Substitutions in a minibinder against Exosporium leader peptide

The starting design is a helical minibinder of 85 residues that lays its second, third and fourth helices across strands and loops of its target, Exosporium leader peptide. All structures and effects described here come from computation, and none from experiment.

Target sequence: MGVFLDMRTSENSGSVGAPGLPLSESPEPFGVIGLQTQGVINPIITFNGTVGVTGELGDTFVVEIVRGFVYDPFFIIYRAEGTVGQNGGAEFHSFTAQDLTAPPALENVYTSFISGVSTAVRTGPEMFYGIAATN

Starting design: SSEIDAILEDPDLDLTKGDMEAVLKELFKTAKVMKKQARKGDLKNANKNNRTLNQLSKQSVRYIKRTGDKKAKKKYADFDVYQFQ

Co-folded model of the target and the binder:
């Protein structure tokens, strides 16, 4: 049926230059949302987001979305690896993802994470949002 | 608390049973605060708390695997559900 339940957004940075932190192999959060899913069984949950990275040609980074606040490989619902395509230029990686196997709950929490090689820097933007609907 | 602060300073620390009880309490407290922060869009503070949660979660799982503590395992499972909902 696809009836709207909730939409939440999470913006860490709206412009190039922030947060300005190097990546690390330990995943670091860049967005967190709590979708009010109201106990609906098999909700349709979709996500969009953007990360900005500057590094050296061939530097790798990973974007992951995890159910909950805690990074746990068992709860990863989205994982994508990207690479820096040129030295020193700001790059944007925009993604679309979904979770169609979420359990029924009053609230479904998701956190987006980024990791990668330390020669790459999180130069922004960084934003993440989700939309929940009935099925 | 100073107990949690000491634990956070050493990510490789093997928790005692007393430490684990304090960590479980802190996991729930922090997740509760983070739910409010996420709803209000306070991402800066939510991200700081997320780093704390992630470290304490790893230490908790390591404690449970090392000791087989059934009470801690059950309480951690309750936390796991709580953070989703």
């Amino acid at each position: 049926m696809g009836v709207f339940l909730d939409m939440r957004t999470s913006e860490n940075s709206g412009s190039v230059g922030a947060p300005g932190l190097p990546l690390s192999e330990s995943p670091e959060p860049f967005g967190v949302i709590g979708l009010q899913t109201q106990g609906v069984i098999n909700p349709i949950i979709t996500f969009n987001g953007t990360v900005g990275v500057t590094g050296e040609l061939g530097d790798t980074f990973v974007v992951e979305i995890v159910r909950g606040f805690v990074y746990d490989p068992f709860f990863i619902i989205y994982r994508a690896e990207g690479t820096v395509g040129q030295n020193g230029g700001a790059e944007f990686h925009s993604f679309t993802a979904q979770d169609l196997t979420a359990p029924p709950a009053l609230e479904n929490v998701y956190t987006s994470f980024i990791s990668g090689v330390s020669t790459a820097v999180r130069t922004g933007p960084e934003m993440f949002y989700g939309i929940a609907a009935t099925n | 608390s100073s107990e949690i602060d000491a634990i956070l300073e050493d990510p490789d620390l093997d928790l005692t049973k007393g430490d684990m009880e304090a960590v479980l309490k802190e996991l729930f407290k922090t997740a509760k605060v983070m739910k409010k922060q996420a709803r209000k869009g306070d991402l800066k503070n939510a991200n700081k708390n997320n780093r704390t949660l992630n470290q304490l979660s790893k230490q908790s799982v390591r404690y449970i695997k090392r000791t087989g503590d059934k009470k801690a395992k059950k309480k951690y499972a309750d936390f796991d559900v709580y953070q989703f909902q």

The binder's Met34, Lys35, Leu53, Ser57 and Phe79 gather around Phe69 and Val70 in a target loop, while its Asn50, Asn54 and Gln83 hydrogen bond to that loop's backbone. On the strands, binder Leu43 and Asn47 rest near target Asn12 and Pro29, and binder Arg39 and Arg51 form salt bridges with target Glu107 and Glu28. Each mutant is made from and compared with the parent sequence, meaning the best design so far.

Q83I, in helix 4, ranks lower than the starting design. The binder's Gln83 lies against target Gly68 and Val70 and hydrogen bonds to the backbone of Phe69 and Val70. An isoleucine side chain cannot make such bonds, which may be the cause, although the mutant's placement is too uncertain to tell.

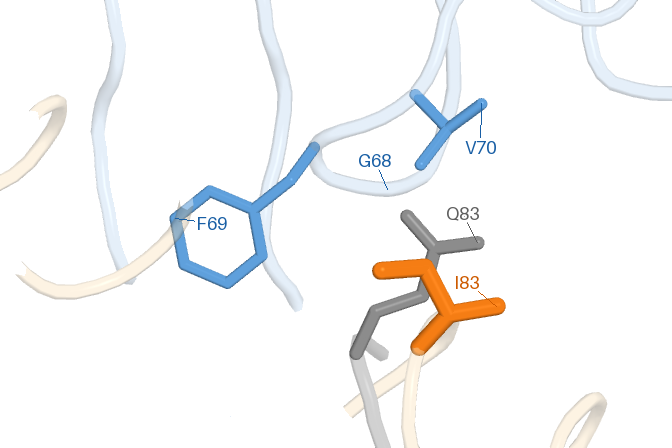
Q83I beside target Gly68, Phe69 and Val70, with the old side chain in gray, the new one in orange and target residues in blue. Throughout, dashed lines are the polar contacts of just the one model drawn; the description keeps to bonds found in a majority of the models.

S57Y, in helix 3, is predicted to be harmless but no improvement, and is not kept. Like serine, the tyrosine touches target Val70, and it adds a hydrogen bond to Asp72. Binder Phe79 and Phe84 lose touch with target Val70 and Gly68 respectively, perhaps cancelling the gain.

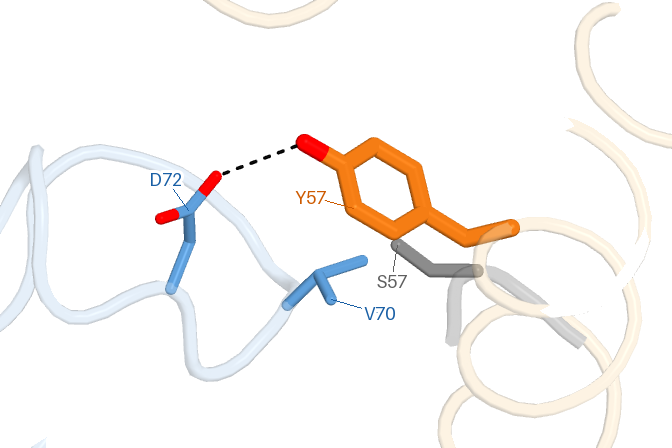
S57Y with target Val70 and Asp72.

With K35F in helix 2 and Q83W in helix 4, the predicted effect is negative. Aromatic rings replace a lysine that leans on target Phe69 and the glutamine that bonds to the loop backbone. No reliable model of the complex emerges, and neither substitution can be blamed alone.

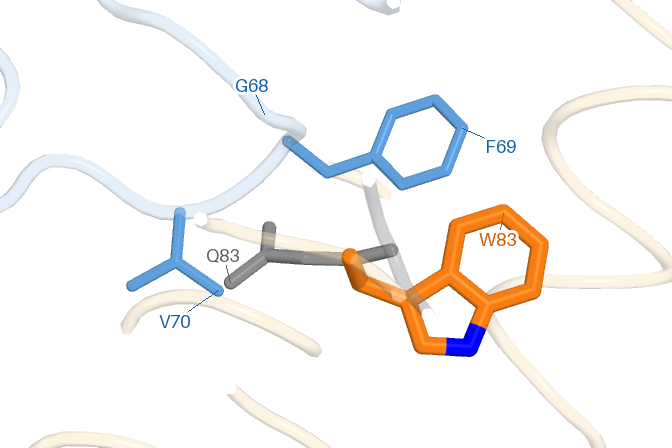
Q83W laid onto the parent's pose, near target Gly68, Phe69 and Val70.

The Q83F mutant is predicted to bind more weakly. Its contacts cannot be assigned with confidence, but phenylalanine, like isoleucine and tryptophan, lacks glutamine's amide. This suggests that the backbone of target Phe69 and Val70 is better served by a slender polar partner than by hydrophobic bulk.

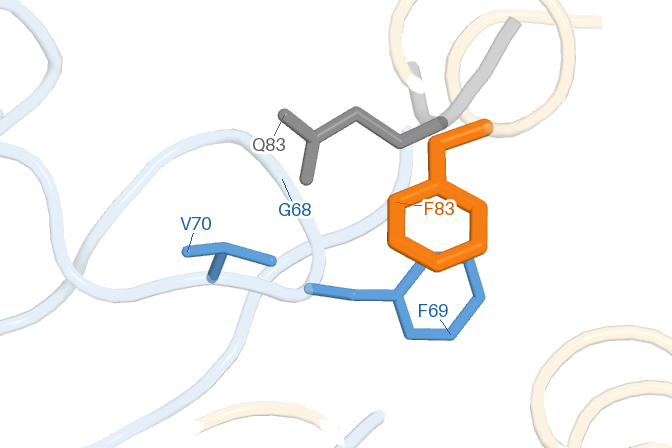
Q83F next to target Gly68, Phe69 and Val70.

When N50Y and N54V are made together in helix 3, the modelled interaction gets weaker. Both binder asparagines hydrogen bond to the backbone of target Phe69, and Asn54 also reaches that of Tyr71. Valine has no polar group and tyrosine holds its hydroxyl much farther out, so those bonds are plausibly lost, though the mutant's position is unresolved.

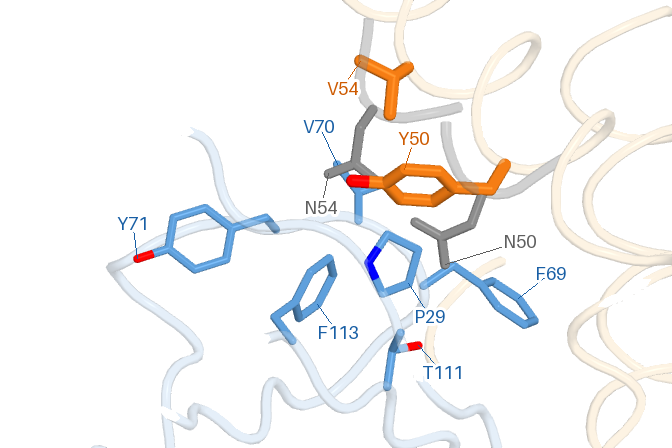
N50Y and N54V among target Pro29, Phe69, Val70, Tyr71, Thr111 and Phe113.

M34A, in helix 2, ranks about level with the parent sequence and is not adopted. Alanine still touches target Phe69, so methionine's length appears unnecessary. Nearby, binder Asn50 gains contact with Phe69 and a hydrogen bond to target Thr111, while the losses include the salt bridge from binder Arg51 to target Glu28.

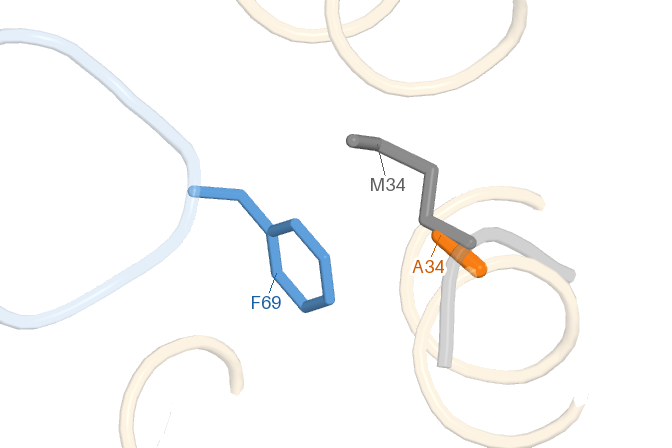
M34A beside target Phe69.

Pairing M34W in helix 2 with N47S in helix 3 is predicted to be harmful. The original residues sit against target Phe69 and Pro29 respectively. Tryptophan could crowd the loop, or serine could leave the proline less covered, but there is no dependable structure to decide between them.

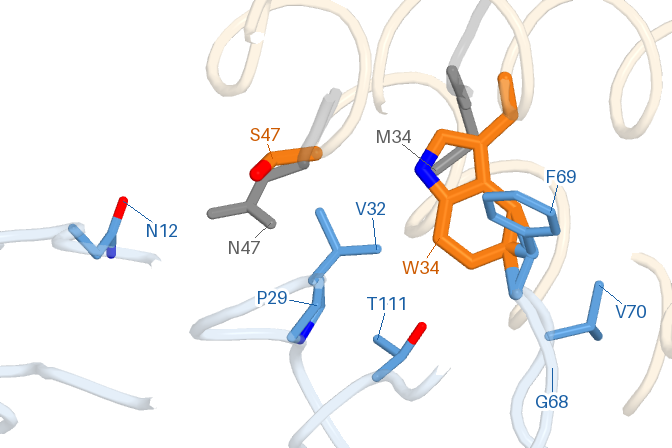
M34W and N47S with target residues including Asn12, Pro29, Val32 and Phe69.

Q85Y, at the binder's C-terminus, ranks lower. Glutamine here rests on target Ala105 in a loop. A rigid ring may be hard to accommodate, but the mutant cannot be placed reliably, so contacts offer no explanation.

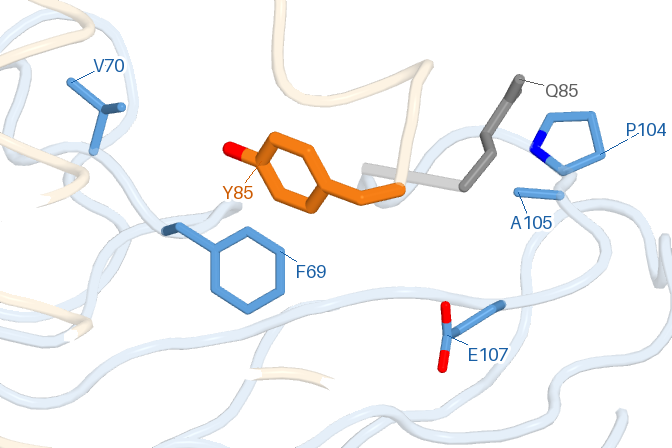
Q85Y laid onto the parent's pose, near target Pro104, Ala105 and Glu107.

With N47I in helix 3 and F84S in helix 4, the mutant is predicted to bind far more tightly, and it becomes the parent sequence. Binder Ile47 covers target Phe30 as well as the Pro29 that asparagine touched, and binder Leu43 now reaches target Val32. Binder Ser84 gives up the ring's contacts with target Arg67 and Gly68 but retains the main-chain hydrogen bond with Val109. A branched hydrocarbon plausibly suits the nonpolar surface around target Pro29, although the two substitutions share the credit.

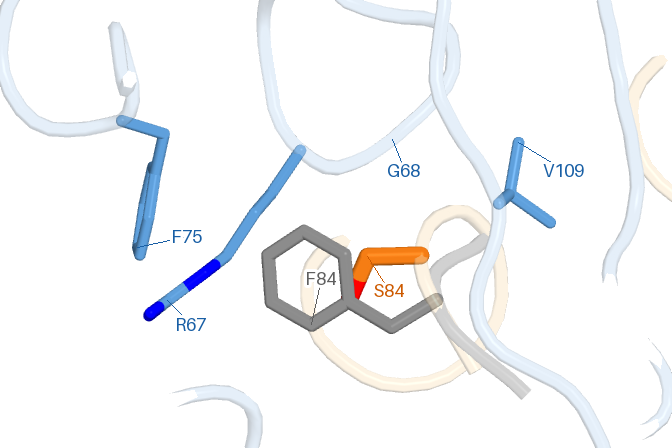
F84S with target Arg67, Gly68, Phe75 and Val109.

K35I in helix 2 and L43I in helix 3 together have a negative predicted effect. Binder Ile35 keeps target Phe69 and adds Val109, but Ile43 touches only target Ser10 and Glu11, where leucine also reached Asn12, Gly31 and Val32. Hydrogen bonds from binder Asn54 to target Phe69 and from binder Ser84 to target Val109 disappear, suggesting that the pair disturbs how the helices sit.

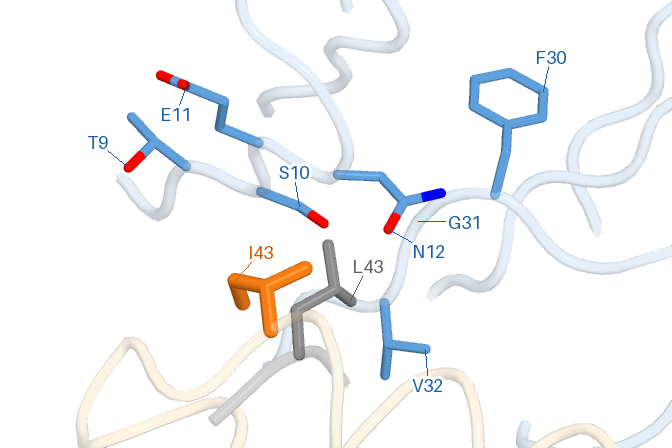
L43I between target Thr9 to Asn12 and Phe30 to Val32.

R39K in helix 2 with L53Y in helix 3 ranks far lower. Binder Lys39 keeps the backbone hydrogen bond to target Arg8 and touches Gln36, but lacks arginine's salt bridge with Glu107. Binder Tyr53 meets target Phe69 and Val70 as leucine did, while binder Ala31 loses Phe69 and binder Leu43 loses target Glu11 and Asn12. The missing charge pair, the bulkier ring or both could be responsible.

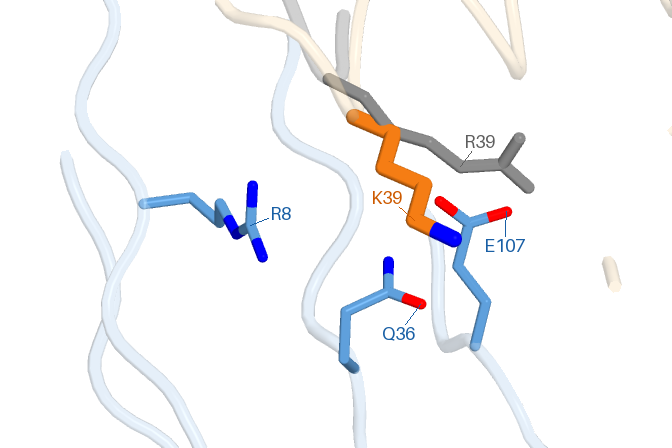
R39K with target Arg8, Gln36 and Glu107.

With R39N and Q83F, the modelled interaction gets much weaker. The pair removes both the charge facing target Glu107 and the amide facing the Phe69 loop, and the resulting arrangement is uncertain. Q83F was already unfavorable alone, so this says little about asparagine at binder position 39.

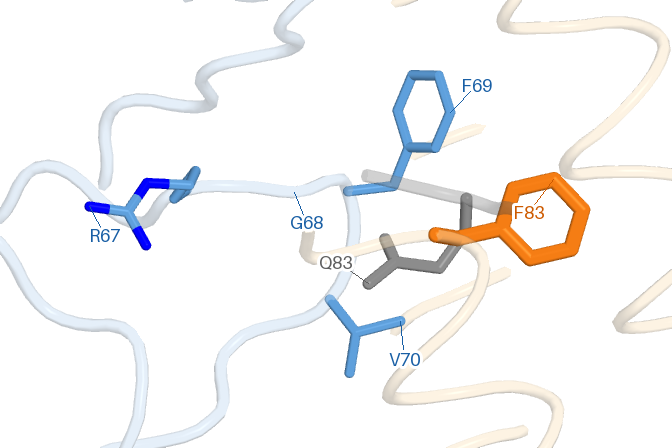
Q83F alongside target Arg67, Gly68, Phe69 and Val70.

N54D in helix 3 with S84Y in helix 4 is predicted to be very harmful. Binder Asp54 only grazes target Val70 and Tyr71, without asparagine's hydrogen bonds to the loop backbone. Binder Tyr84 keeps the main-chain bond with target Val109 and adds contact with Phe75, while binder Ile47 slips off target Phe30. Aspartate's inability to donate a side-chain hydrogen bond is a plausible cause, though the tyrosine may contribute.

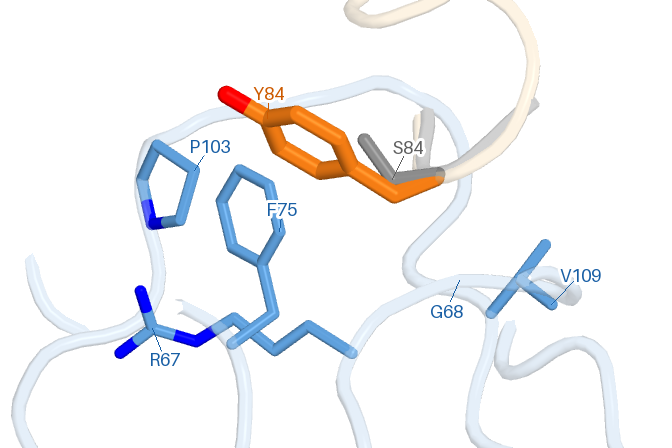
S84Y among target Arg67, Gly68, Phe75, Pro103 and Val109.

L43H with Q85M has a roughly neutral predicted effect, and the parent sequence stands. Binder His43 hydrogen bonds to the backbone of target Thr9 and Glu11 but gives up leucine's contacts with Asn12, Gly31 and Val32. Binder Met85 lies on target Pro103 and Ala105 just as glutamine did. The new polar bonds may simply offset the lost packing.

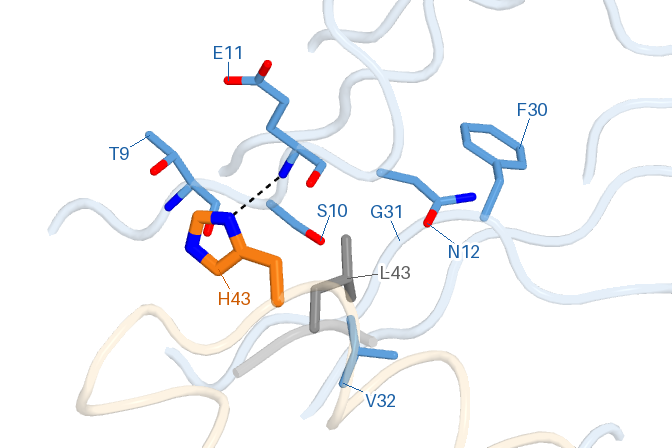
L43H with target Thr9 to Asn12 and Phe30 to Val32.

K35H and R39N, both in helix 2, leave the ranking about unchanged and are not carried forward. Binder Asn39 retains the backbone hydrogen bond to target Arg8 but loses the salt bridge with Glu107. Binder His35, still against target Phe69, now hydrogen bonds to that glutamate and may compensate.

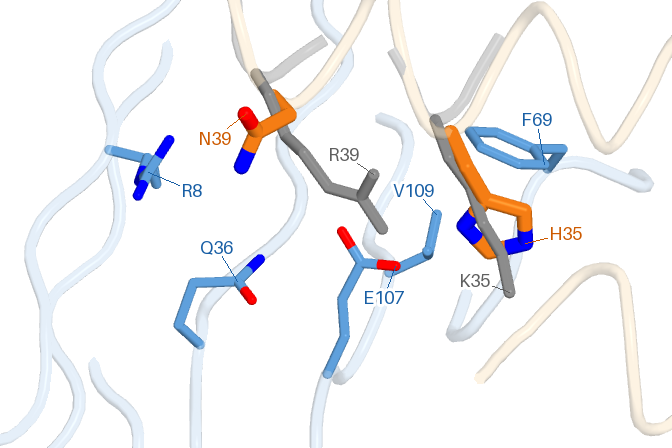
K35H and R39N near target Arg8, Gln36, Phe69, Glu107 and Val109.

The mutant carrying K35M and R39N is predicted to bind far more weakly. Binder Met35 spreads over target Phe69, Glu107 and Val109, while Asn39 trades arginine's salt bridge for a hydrogen bond to Glu107 and loses the bond to target Arg8. Binder Leu43 also leaves target Gly31 and Val32. Only position 35 differs from the preceding mutant, which suggests that a nonpolar side chain is a poor neighbor for the glutamate once the arginine is gone.

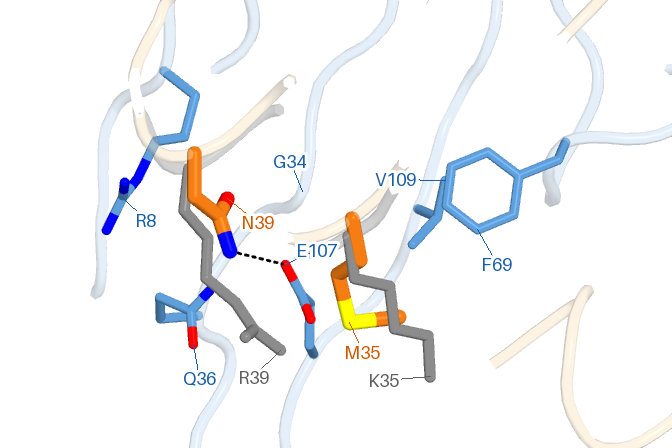
K35M and R39N near target Arg8, Gly34, Gln36, Phe69, Glu107 and Val109.

L43T, in helix 3, ranks higher and joins N47I and F84S in the parent sequence. Threonine gives up leucine's reach to target Gly31 and Val32, but stays against Glu11 and Asn12 and hydrogen bonds to Ser10 and the Glu11 backbone. Binder Ala38 settles onto target Val32 and Ile33, and binder Lys44 bonds to the backbone of target Asn12. Histidine also made hydrogen bonds here, in a mutant with no net gain, so the benefit probably comes from being small as well as polar.

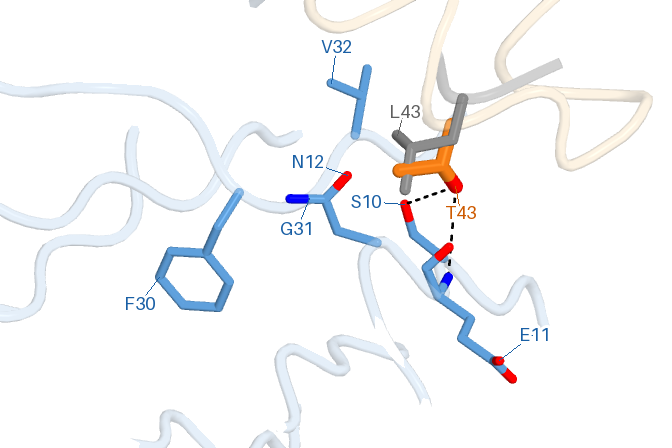
L43T with target Ser10 to Asn12 and Phe30 to Val32.

M34A, made on this parent sequence, is again predicted to be harmless and is not retained. Alanine keeps methionine's contact with target Phe69, and binder Asn50 once more picks up Phe69 and target Thr111. Binder Ala31 and Ala46 lose target Phe69 and Val32 respectively, in what looks like an even trade.

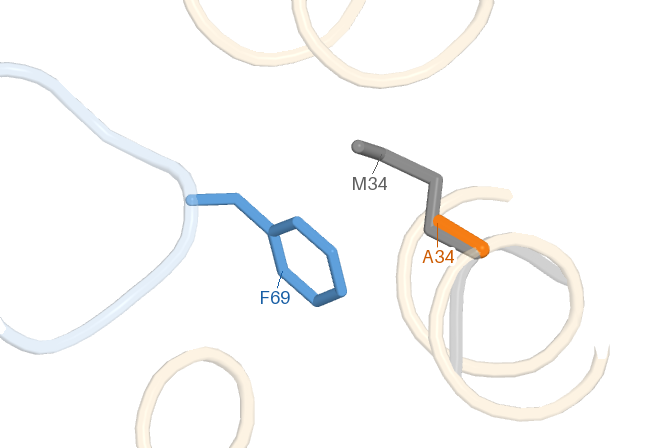
M34A and target Phe69.

With K44G, in helix 3, the modelled interaction stays about the same, and the lysine is kept. Binder Lys44 hydrogen bonds to both the backbone and side chain of target Asn12, whereas glycine makes no consistent contact. Those bonds seem to add little, perhaps because water can satisfy the same groups.

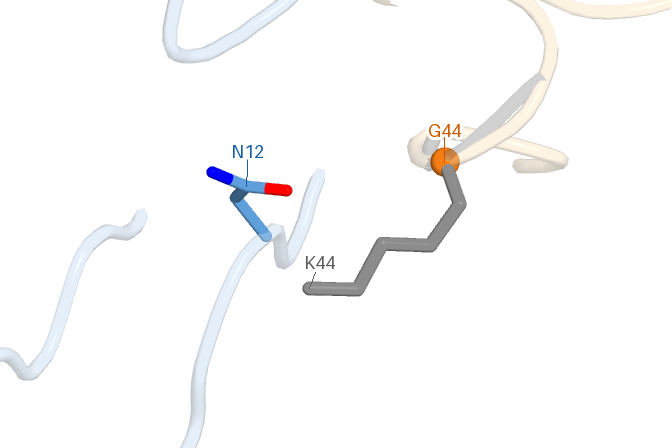
K44G beside target Asn12.

The best design overall carries L43T, N47I and F84S. It ranks far higher than the starting design, and its interface is predicted with confidence.

Final design: SSEIDAILEDPDLDLTKGDMEAVLKELFKTAKVMKKQARKGDTKNAIKNNRTLNQLSKQSVRYIKRTGDKKAKKKYADFDVYQSQ

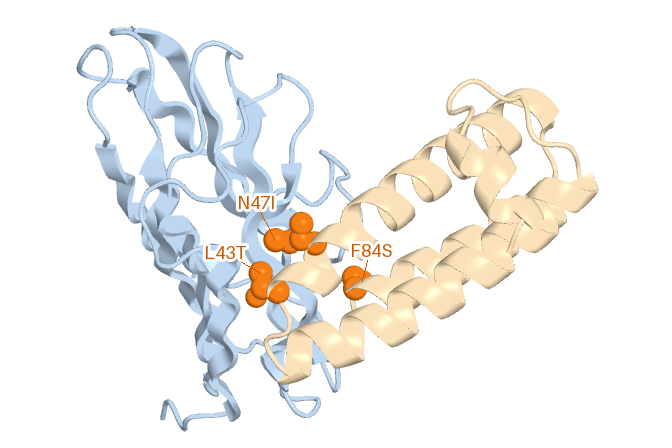
The whole final complex, with the target in pale blue, the binder in pale orange and side chains that differ from the start as orange spheres.

Against this target, the predictions favor a binder that surrounds target Phe69 and Val70 with nonpolar contacts and offers neutral amides to the loop's backbone from binder Asn50, Asn54 and Gln83. The evidence is most direct for Gln83, since the asparagines were changed only in double mutants. Along the strands, they favor a small polar threonine at binder position 43, facing target Ser10 and Glu11. They also favor isoleucine at 47, over target Pro29 and Phe30, together with serine at 84, which holds target Val109 through the main chain. Target Glu107 appears well served by binder Arg39, or about equally by His35 with Asn39. Binder positions 34 and 44 tolerate smaller residues, and 57 tolerates tyrosine.

The predictions argue against hydrophobic or aromatic replacements for binder Gln83 and against tyrosine at 85. From paired substitutions, they also argue against giving up the amides at 50 and 54, placing isoleucine at both 35 and 43, and combining M34W with N47S, R39K with L53Y, or K35M with R39N.